# Side-chain replacements in a minibinder against a Halioglobus HTH HARE-type domain-containing protein

Target, an HTH HARE-type domain-containing protein from Halioglobus: MNHPLLTVTDKVMNMIRSMVCLAMRVAHRRGATSDEIADFLSDWAPDSPGVYHTGLIERALEDLMSEGKVFQAGARWYLAGAVR

Starting binder: MSKKSKKSESNREKKKRKLKKIMQKMHRQIVKLFMKYHELLANPGGLSKEKFEKIMKEINENEKIFKELEKKLEKLLDED

Folding the sequences together gives this model.
């Protein structure tokens, strides 16, 4: 069994990555900056204004890129293959 | 003057509200996990076995609820 704090951290990051993908599918199919994704998620979760900061979103996007789920062109991020 | 756009906007607004509600429920599961993480940090020397097992069971339940909501939201997106 892994250390419980590591387990919780892994689960939180999985959920954040899911929220980022969903934000892009819902509101940013044509791509978005990390700031735009953070703004969208913060707007839809106004009672928790500190959760979706740009640094966290960028970490999630980098993980998703390593998984082949998004790609970056300049400052903009795009869903890979989701449109097809 | 805008009768047609009112009708079209009403259907679009209904779907937008459904998506928003599901995503807000998913967000609440993330907040609950942050609270569990905080509870674990506040007791670094160790919780009792019973309390530790209860916290881990609640974390797994939160993850299950999140995945069920994600599946529901994906179905809604696919209906279009």
């Amino acid at each position: 069994m892994n250390h419980p704090l590591l387990t919780v951290t892994d689960k939180v990051m999985n959920m954040i990555r899911s929220m980022v993908c969903l934000a892009m599918r819902v509101a940013h199919r044509r791509g978005a900056t990390s700031d735009e994704i953070a703004d969208f998620l913060s707007d839809w979760a106004p009672d928790s204004p500190g959760v979706y900061h740009t640094g966290l979103i960028e970490r999630a996007l980098e993980d998703l890129m390593s998984e082949g789920k998004v790609f970056q062109a300049g400052a903009r991020w795009y869903l890979a293959g989701a449109v097809r | 003057m805008s009768k047609k756009s009112k009708k079209s906007e009403s259907n679009r607004e209904k779907k937008k509200r459904k998506l928003k509600k599901i995503m807000q429920k998913m967000h609440r599961q993330i907040v609950k996990l942050f609270m569990k993480y905080h509870e674990l940090l506040a007791n670094p020397g160790g919780l009792s076995k019973e309390k530790f097992e209860k916290i881990m069971k609640e974390i797994n339940e939160n993850e299950k609820i999140f995945k069920e909501l994600e599946k529901k939201l994906e179905k809604l997106l696919d209906e279009d």

All structures are predicted, and every statement about binding is inferred from them rather than measured.

(1) The first variant combines L40S, E63A, F66R and L77M, and it is predicted to impair binding severely. In the starting binder, Leu40 rests on target Leu5, Glu63 forms a salt bridge with target Lys11, Phe66 covers target Met15, Ser18 and Met19, and Leu77 meets target Arg25 and Val26. The variant cannot be placed reliably on the target, so its contacts are unknown. Putting a charge against the methionines may be costly, but no replacement is isolated.

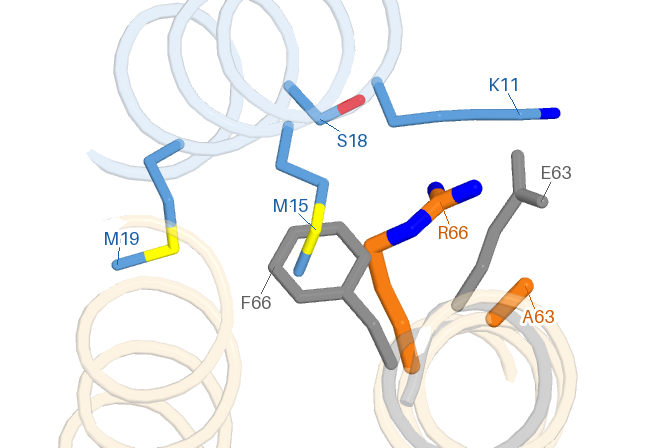
F66R and E63A near target Lys11, Met15, Ser18 and Met19, with old side chains gray, new ones orange and target residues blue. Dashes in these pictures mark polar contacts in a single prediction; the description keeps to bonds found in a majority of the models.

(2) The L19F variant is predicted to bind less strongly than the running best, still the starting design. Leu19, in binder helix 2, packs against target Trp44, and Phe19 reaches Val26 as well. However, binder Met23 loses target Phe40, and binder Gln24 loses its hydrogen bond to the Trp44 backbone. The larger ring may unsettle its neighbors.

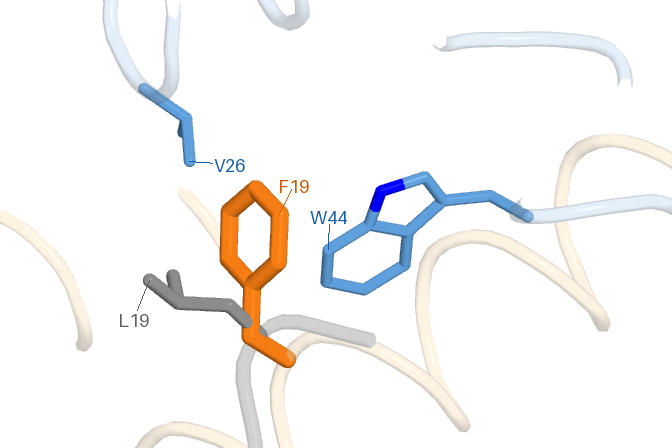
L19F with target Val26 and Trp44.

(3) K16F, K20Y, M23I and I30G together give what is probably a far worse binder, according to the prediction. Phe16 leaves target Trp44, Tyr20 stays on it, and Ile23 lacks the methionine's contact with target Phe40. Binder Ile30 lies across target Met15, Ile16 and Met19, whereas Gly30 only grazes Met15. Glycine both uncovers this nonpolar patch and tends to destabilize helices, making it a plausible contributor.

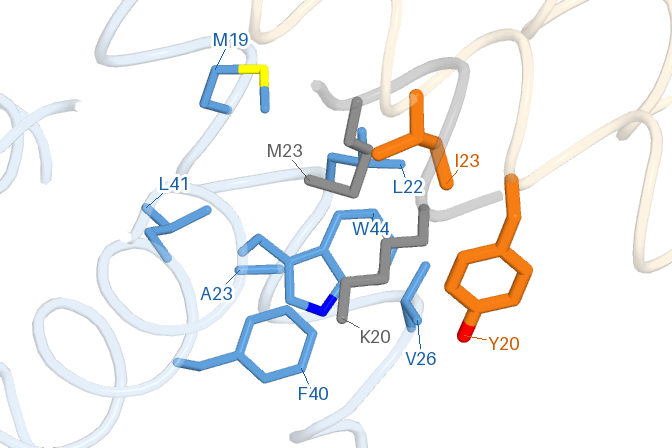
M23I and K20Y with target Leu22, Phe40, Trp44 and nearby residues.

(4) With L19P, F34Y, Y37R and E74K, predicted binding stays about level. Pro19 largely lets go of target Trp44, and Tyr34 keeps target Val12 but loses Val51. Arg37 retains target Val8 and exchanges packing on Leu5 for a hydrogen bond to Thr9. Binder position 74 remains marginal. These sites appear tolerant, although gains and losses could cancel, and the running best is unchanged.

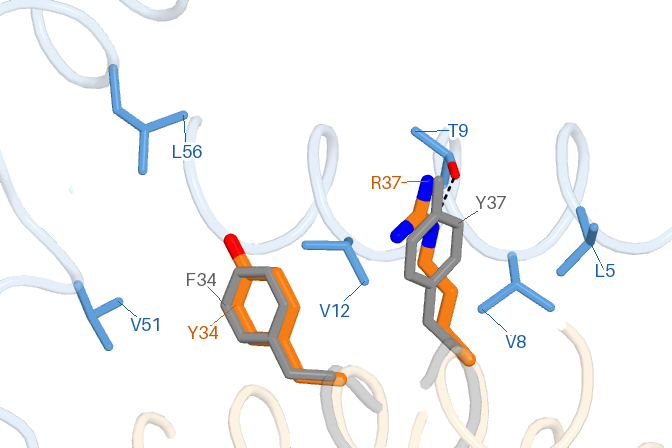
Y37R and F34Y with target Leu5, Val8, Thr9, Val12 and Val51.

(5) Modeled on its own, I30T appears to impair binding. Thr30 keeps target Met15 but no longer reaches Ile16 or Met19. Threonine is branched like isoleucine but smaller and polar, which suggests that this patch needs fuller nonpolar coverage.

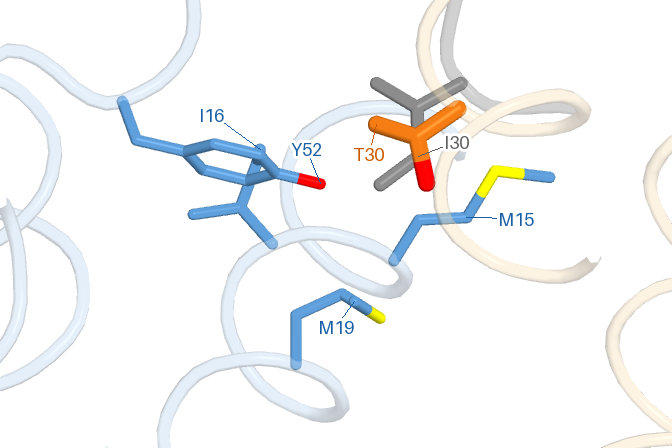
I30T with target Met15, Ile16, Met19 and Tyr52.

(6) The I30L variant is expected to bind about as strongly as the running best. Leu30 retains target Met15 and Ile16, gives up Met19 and picks up Val12 and Tyr52. Equal size and hydrophobicity probably let leucine cover the patch comparably. Ile30 stays in the running best.

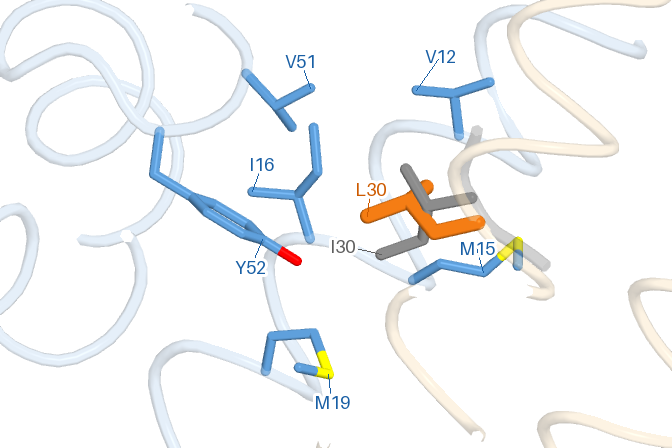
I30L with target Val12, Met15, Ile16, Met19 and Tyr52.

(7) For H27Y, Y37L, L73R and D78E, the prediction is a much worse binder. Binder His27 hydrogen-bonds to target Ser48 and Tyr52; Tyr27 replaces those bonds with one to the target Pro49 backbone. Leu37 loses target Leu5. Arg73 keeps target Leu22 and bonds to Ser18, but brings a positive charge close to target Arg25, while Glu78 lacks the salt bridge that Asp78 makes with that arginine. Altered loop bonding and charge repulsion could both contribute.

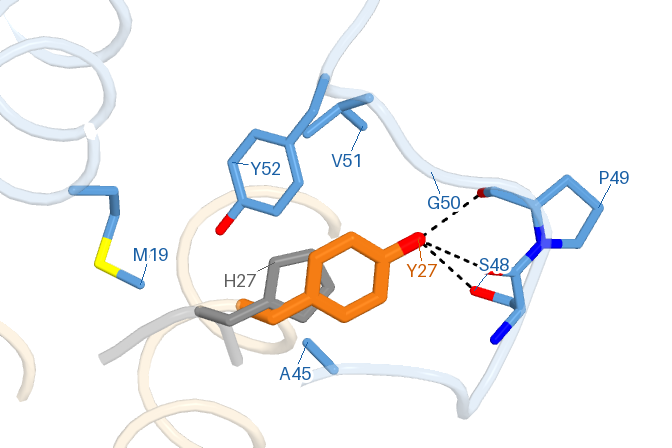
H27Y with target Ala45, Ser48, Pro49, Val51 and Tyr52.

(8) With Q24T, I59Y, N62Y and E70N, predicted binding goes down sharply. Thr24 loses the hydrogen bond to the target Trp44 backbone, and Asn70 loses the one to target Ser18. In binder helix 3, Tyr59 meets the same target Val8 and Lys11 as isoleucine, and Tyr62, like asparagine, hardly reaches target Met15. The shortened polar side chains may fall short of their partners, while the rings add little.

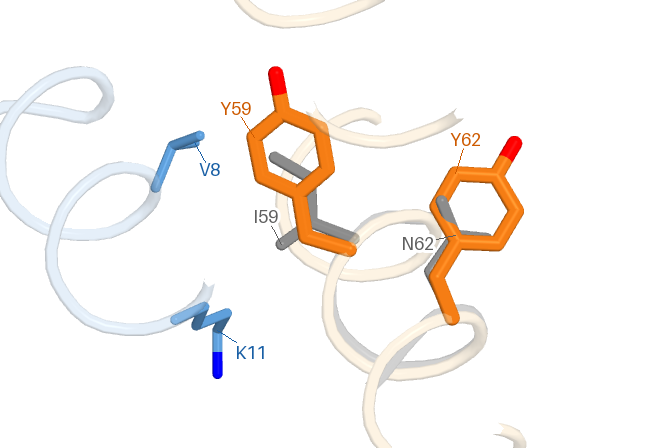
I59Y and N62Y with target Val8 and Lys11.

(9) The next model carries M23F, I30L, L33A and Y37V, which together appear to enhance binding. Phe23 keeps target Phe40 and Trp44 and trades Leu22 for Met19 and Leu41, plausibly fitting this hydrophobic cluster better than methionine. Leu30 covers target Met15 and Ile16. Ala33 gives up most of the leucine's packing on target Lys11, Val12 and Met15, and Val37 sits on target Val8 and Val12 instead of Leu5 and Val8. I30L alone was neutral, but the gain cannot be assigned to any one replacement. All four carry forward as the new running best.

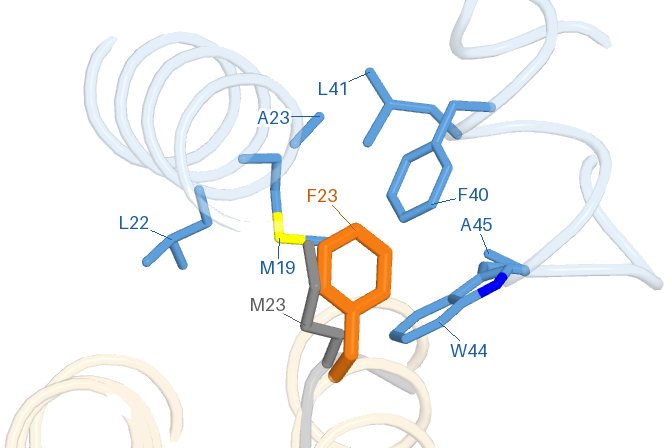
M23F with target Met19, Leu22, Phe40, Leu41 and Trp44.

(10) The M56K variant is predicted to bind about as strongly as the new running best. Binder Met56 packs against target Pro4 and Val8, while Lys56 only brushes Val8, and binder His27 regains a hydrogen bond to target Ser48. The packing at position 56 seems dispensable, though methionine is retained.

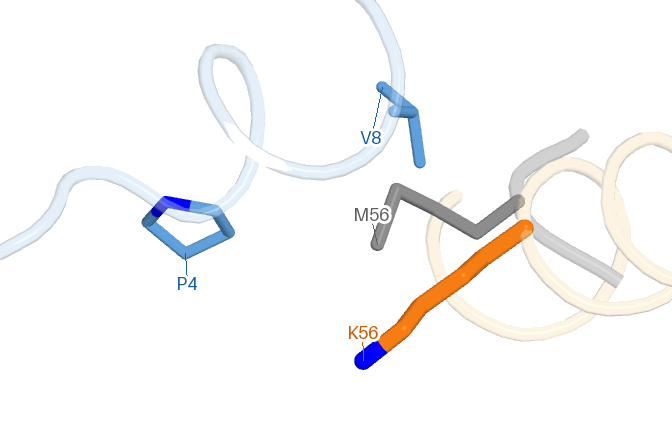
M56K with target Pro4 and Val8.

(11) H27V, L30F, F52P and M56I yield a probably worse binder in the model. Val27 packs on target Met19, Ala45 and Tyr52 but cannot make the histidine's hydrogen bond to Tyr52. Phe30 extends to target Val12, Met19 and Val51, Pro52 loses a faint contact with target Pro4, and Ile56 keeps the methionine's partners. The added packing may not offset the lost bond or a proline within helix 3.

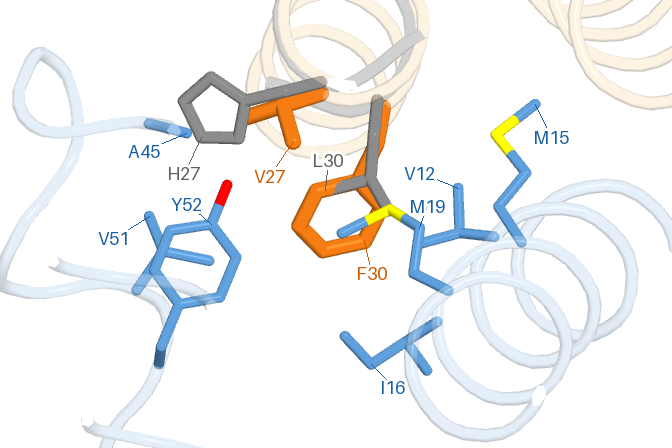
L30F and H27V with target Val12, Met15, Ile16, Met19, Ala45 and Tyr52.

(12) With H27F, A33L, F34Y and F66M, predicted binding drops steeply. Phe27 also packs against target Tyr52 without a hydrogen bond. Leu33 regains target Lys11, Val12 and Met15, Tyr34 shifts from target Val12 to Val51, and Met66 loses target Ser18. Every variant that replaces binder His27 has fared worse, suggesting that its compact polar ring matters, although none changes it alone.

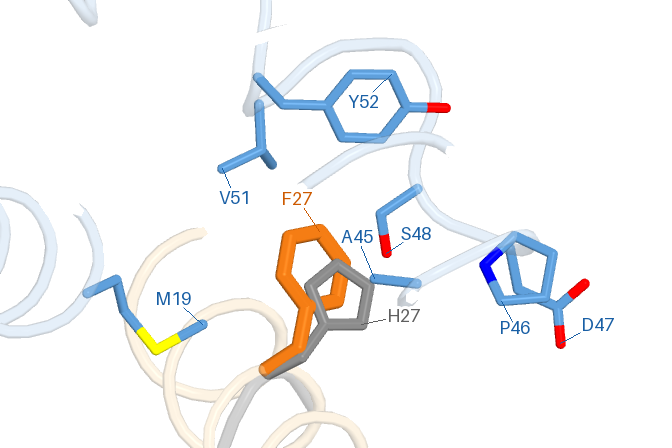
H27F with target Met19, Ala45, Ser48 and Tyr52.

(13) The single replacement E63Y is modeled next, and it appears to enhance binding. Binder Glu63 forms a salt bridge with target Lys11, whereas Tyr63 packs on Lys11, Asn14 and Met15. A broad ring over this helix surface probably offers more than the ion pair, which must compete with water. Elsewhere, binder Gln24 and His27 gain target Pro46, and His27 bonds to the target Asp47 backbone, while binder Arg28 loses a salt bridge to Asp47. Tyr63 joins the running best.

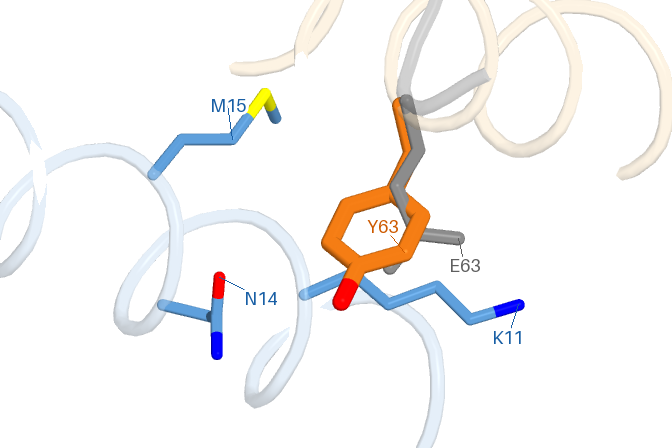
E63Y with target Lys11, Asn14 and Met15.

(14) The K16R variant is expected to bind about as strongly as the running best. Either side chain lies against target Trp44, as suits a long, positively charged residue beside an aromatic ring. Binder Lys16 is kept.

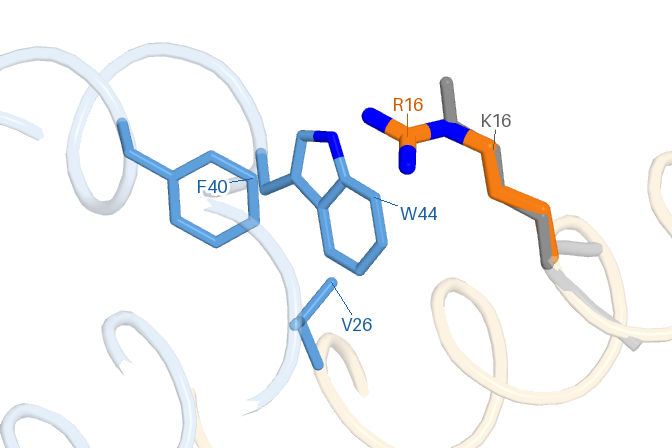
K16R with target Val26, Phe40 and Trp44.

(15) For L19Q, L30M, V37T and L40R, the model indicates a probably worse binder. Gln19 is as marginal as the leucine, and Met30 keeps target Met15, Ile16 and Tyr52. Thr37 loses firm packing on target Val8 and Val12, and Arg40 leaves target Leu5. Reduced nonpolar coverage there may contribute, as may the loss of binder contacts with target Pro46 and Asp47.

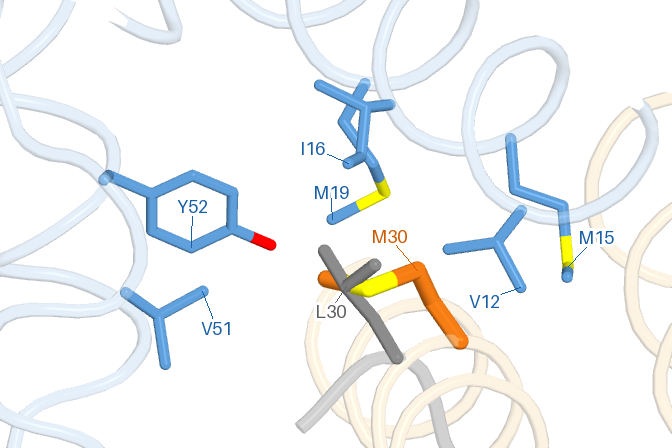
L30M with target Met15, Ile16, Tyr52 and nearby residues.

(16) With K14R, R28T, N60V and L77I, predicted binding holds roughly steady. Binder positions 14 and 28 make no lasting target contact before or after. Val60 exchanges a hydrogen bond to target Lys11 for packing against it, and Ile77 adds target Val26 to Arg25. These changes seem peripheral or conservative, and none is carried forward.

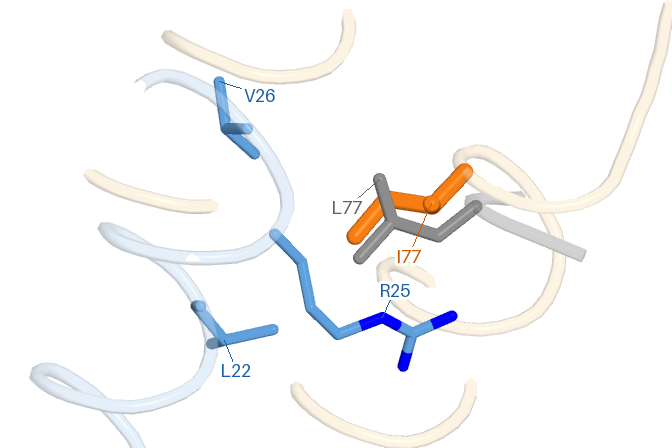
L77I with target Leu22, Arg25 and Val26.

(17) When F34S is modeled, it appears to leave binding essentially unaffected. Binder Phe34 covers target Val12, Ile16 and Val51, while Ser34 scarcely reaches Val12. New hydrogen bonds from binder His27 to target Ser48 and from binder Tyr63 to target Asn14 may compensate, but the contacts do not clearly explain the tolerance. His27 also loses target Pro46 and Asp47, so those contacts seem optional. Phe34 is retained.

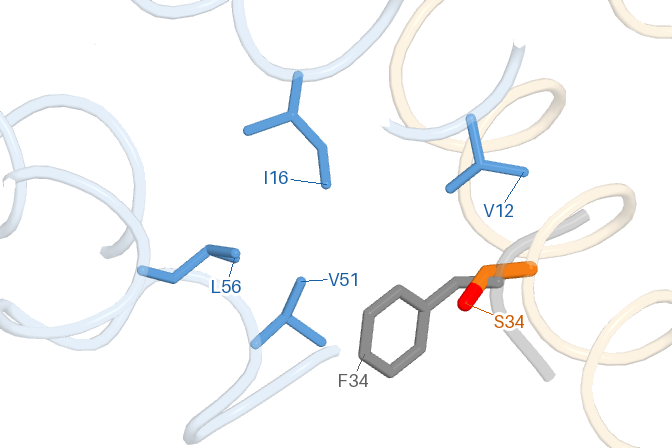
F34S with target Val12, Ile16, Val51 and Leu56.

(18) The variant with M26R, F34W, E74D and L77D is predicted to bind far less strongly. Binder Met26 packs on target Met19 and Leu22; Arg26 loses Leu22 and bonds to Ser18. Trp34 loses target Val51, Asp74 remains marginal, and Asp77 gains a salt bridge with target Arg25. A charge at the nonpolar position 26 is a plausible cause, though the replacements are not separated.

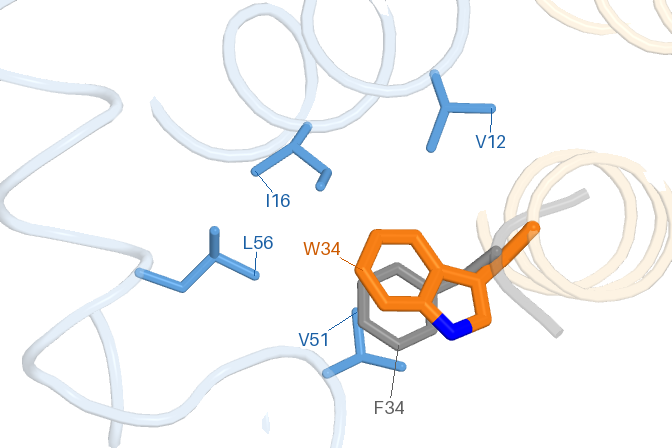
F34W with target Val12, Ile16, Val51 and Leu56.

(19) With K20M, M26W, F34M and L40M, predicted binding goes down. Met20 stays on target Trp44, Trp26 adds target Ser18 to Met19 and Leu22, Met34 keeps only target Val51, and Met40 adds target Val8 to Leu5. Binder Lys16 loses Trp44. Since position 34 tolerates serine, crowding by Trp26 is one possibility, but the contacts do not establish a cause.

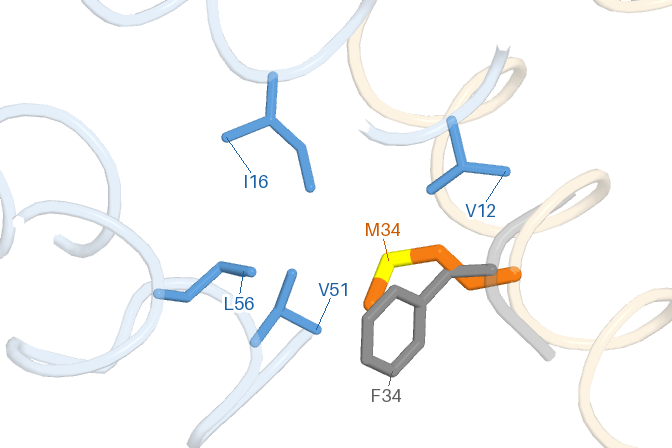
F34M with target Val12, Ile16, Val51 and Leu56.

The best design overall is variant 13, which carries M23F, I30L, L33A, Y37V and E63Y. Its modeled interface is confident, and it is predicted to bind better than the starting design.

Final binder: MSKKSKKSESNREKKKRKLKKIFQKMHRQLVKAFMKVHELLANPGGLSKEKFEKIMKEINENYKIFKELEKKLEKLLDED

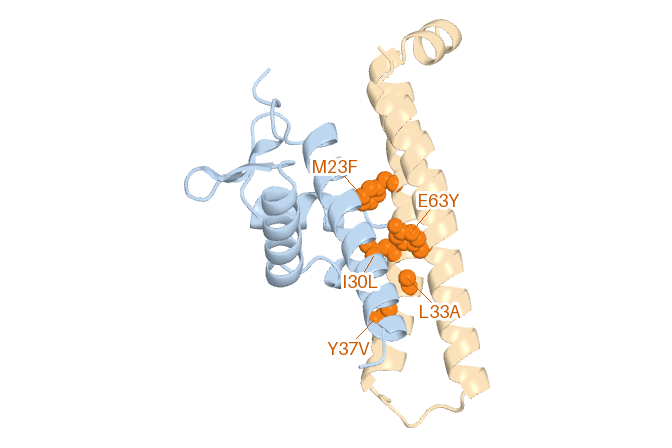
The final complex, with the target pale blue, the binder pale orange and side chains that differ from the start as orange spheres.

The predictions favor a binder that lays two helices over the target's hydrophobic face. Position 30 has direct support for a medium-sized nonpolar side chain, isoleucine or leucine rather than threonine, against target Met15 and Ile16. Position 63 has direct support for tyrosine over glutamate against target Lys11, Asn14 and Met15. Combined variants also favor phenylalanine at 23 against target Met19, Leu41 and Trp44, methionine at 26 against Met19 and Leu22, and phenylalanine at 66 against Met15 and Met19.

Around this core, the favored designs keep polar links from binder His27 to target Tyr52, Gln24 to the Trp44 backbone, Glu70 to Ser18 and Asp78 to Arg25, although none is tested alone. Positions 34 and 56 tolerate polar replacements, and 16 accepts lysine or arginine. The predictions disfavor phenylalanine at 19 and, less certainly, charges at 26 or 66, a positive charge at 73 near target Arg25, and any of the tested replacements for His27.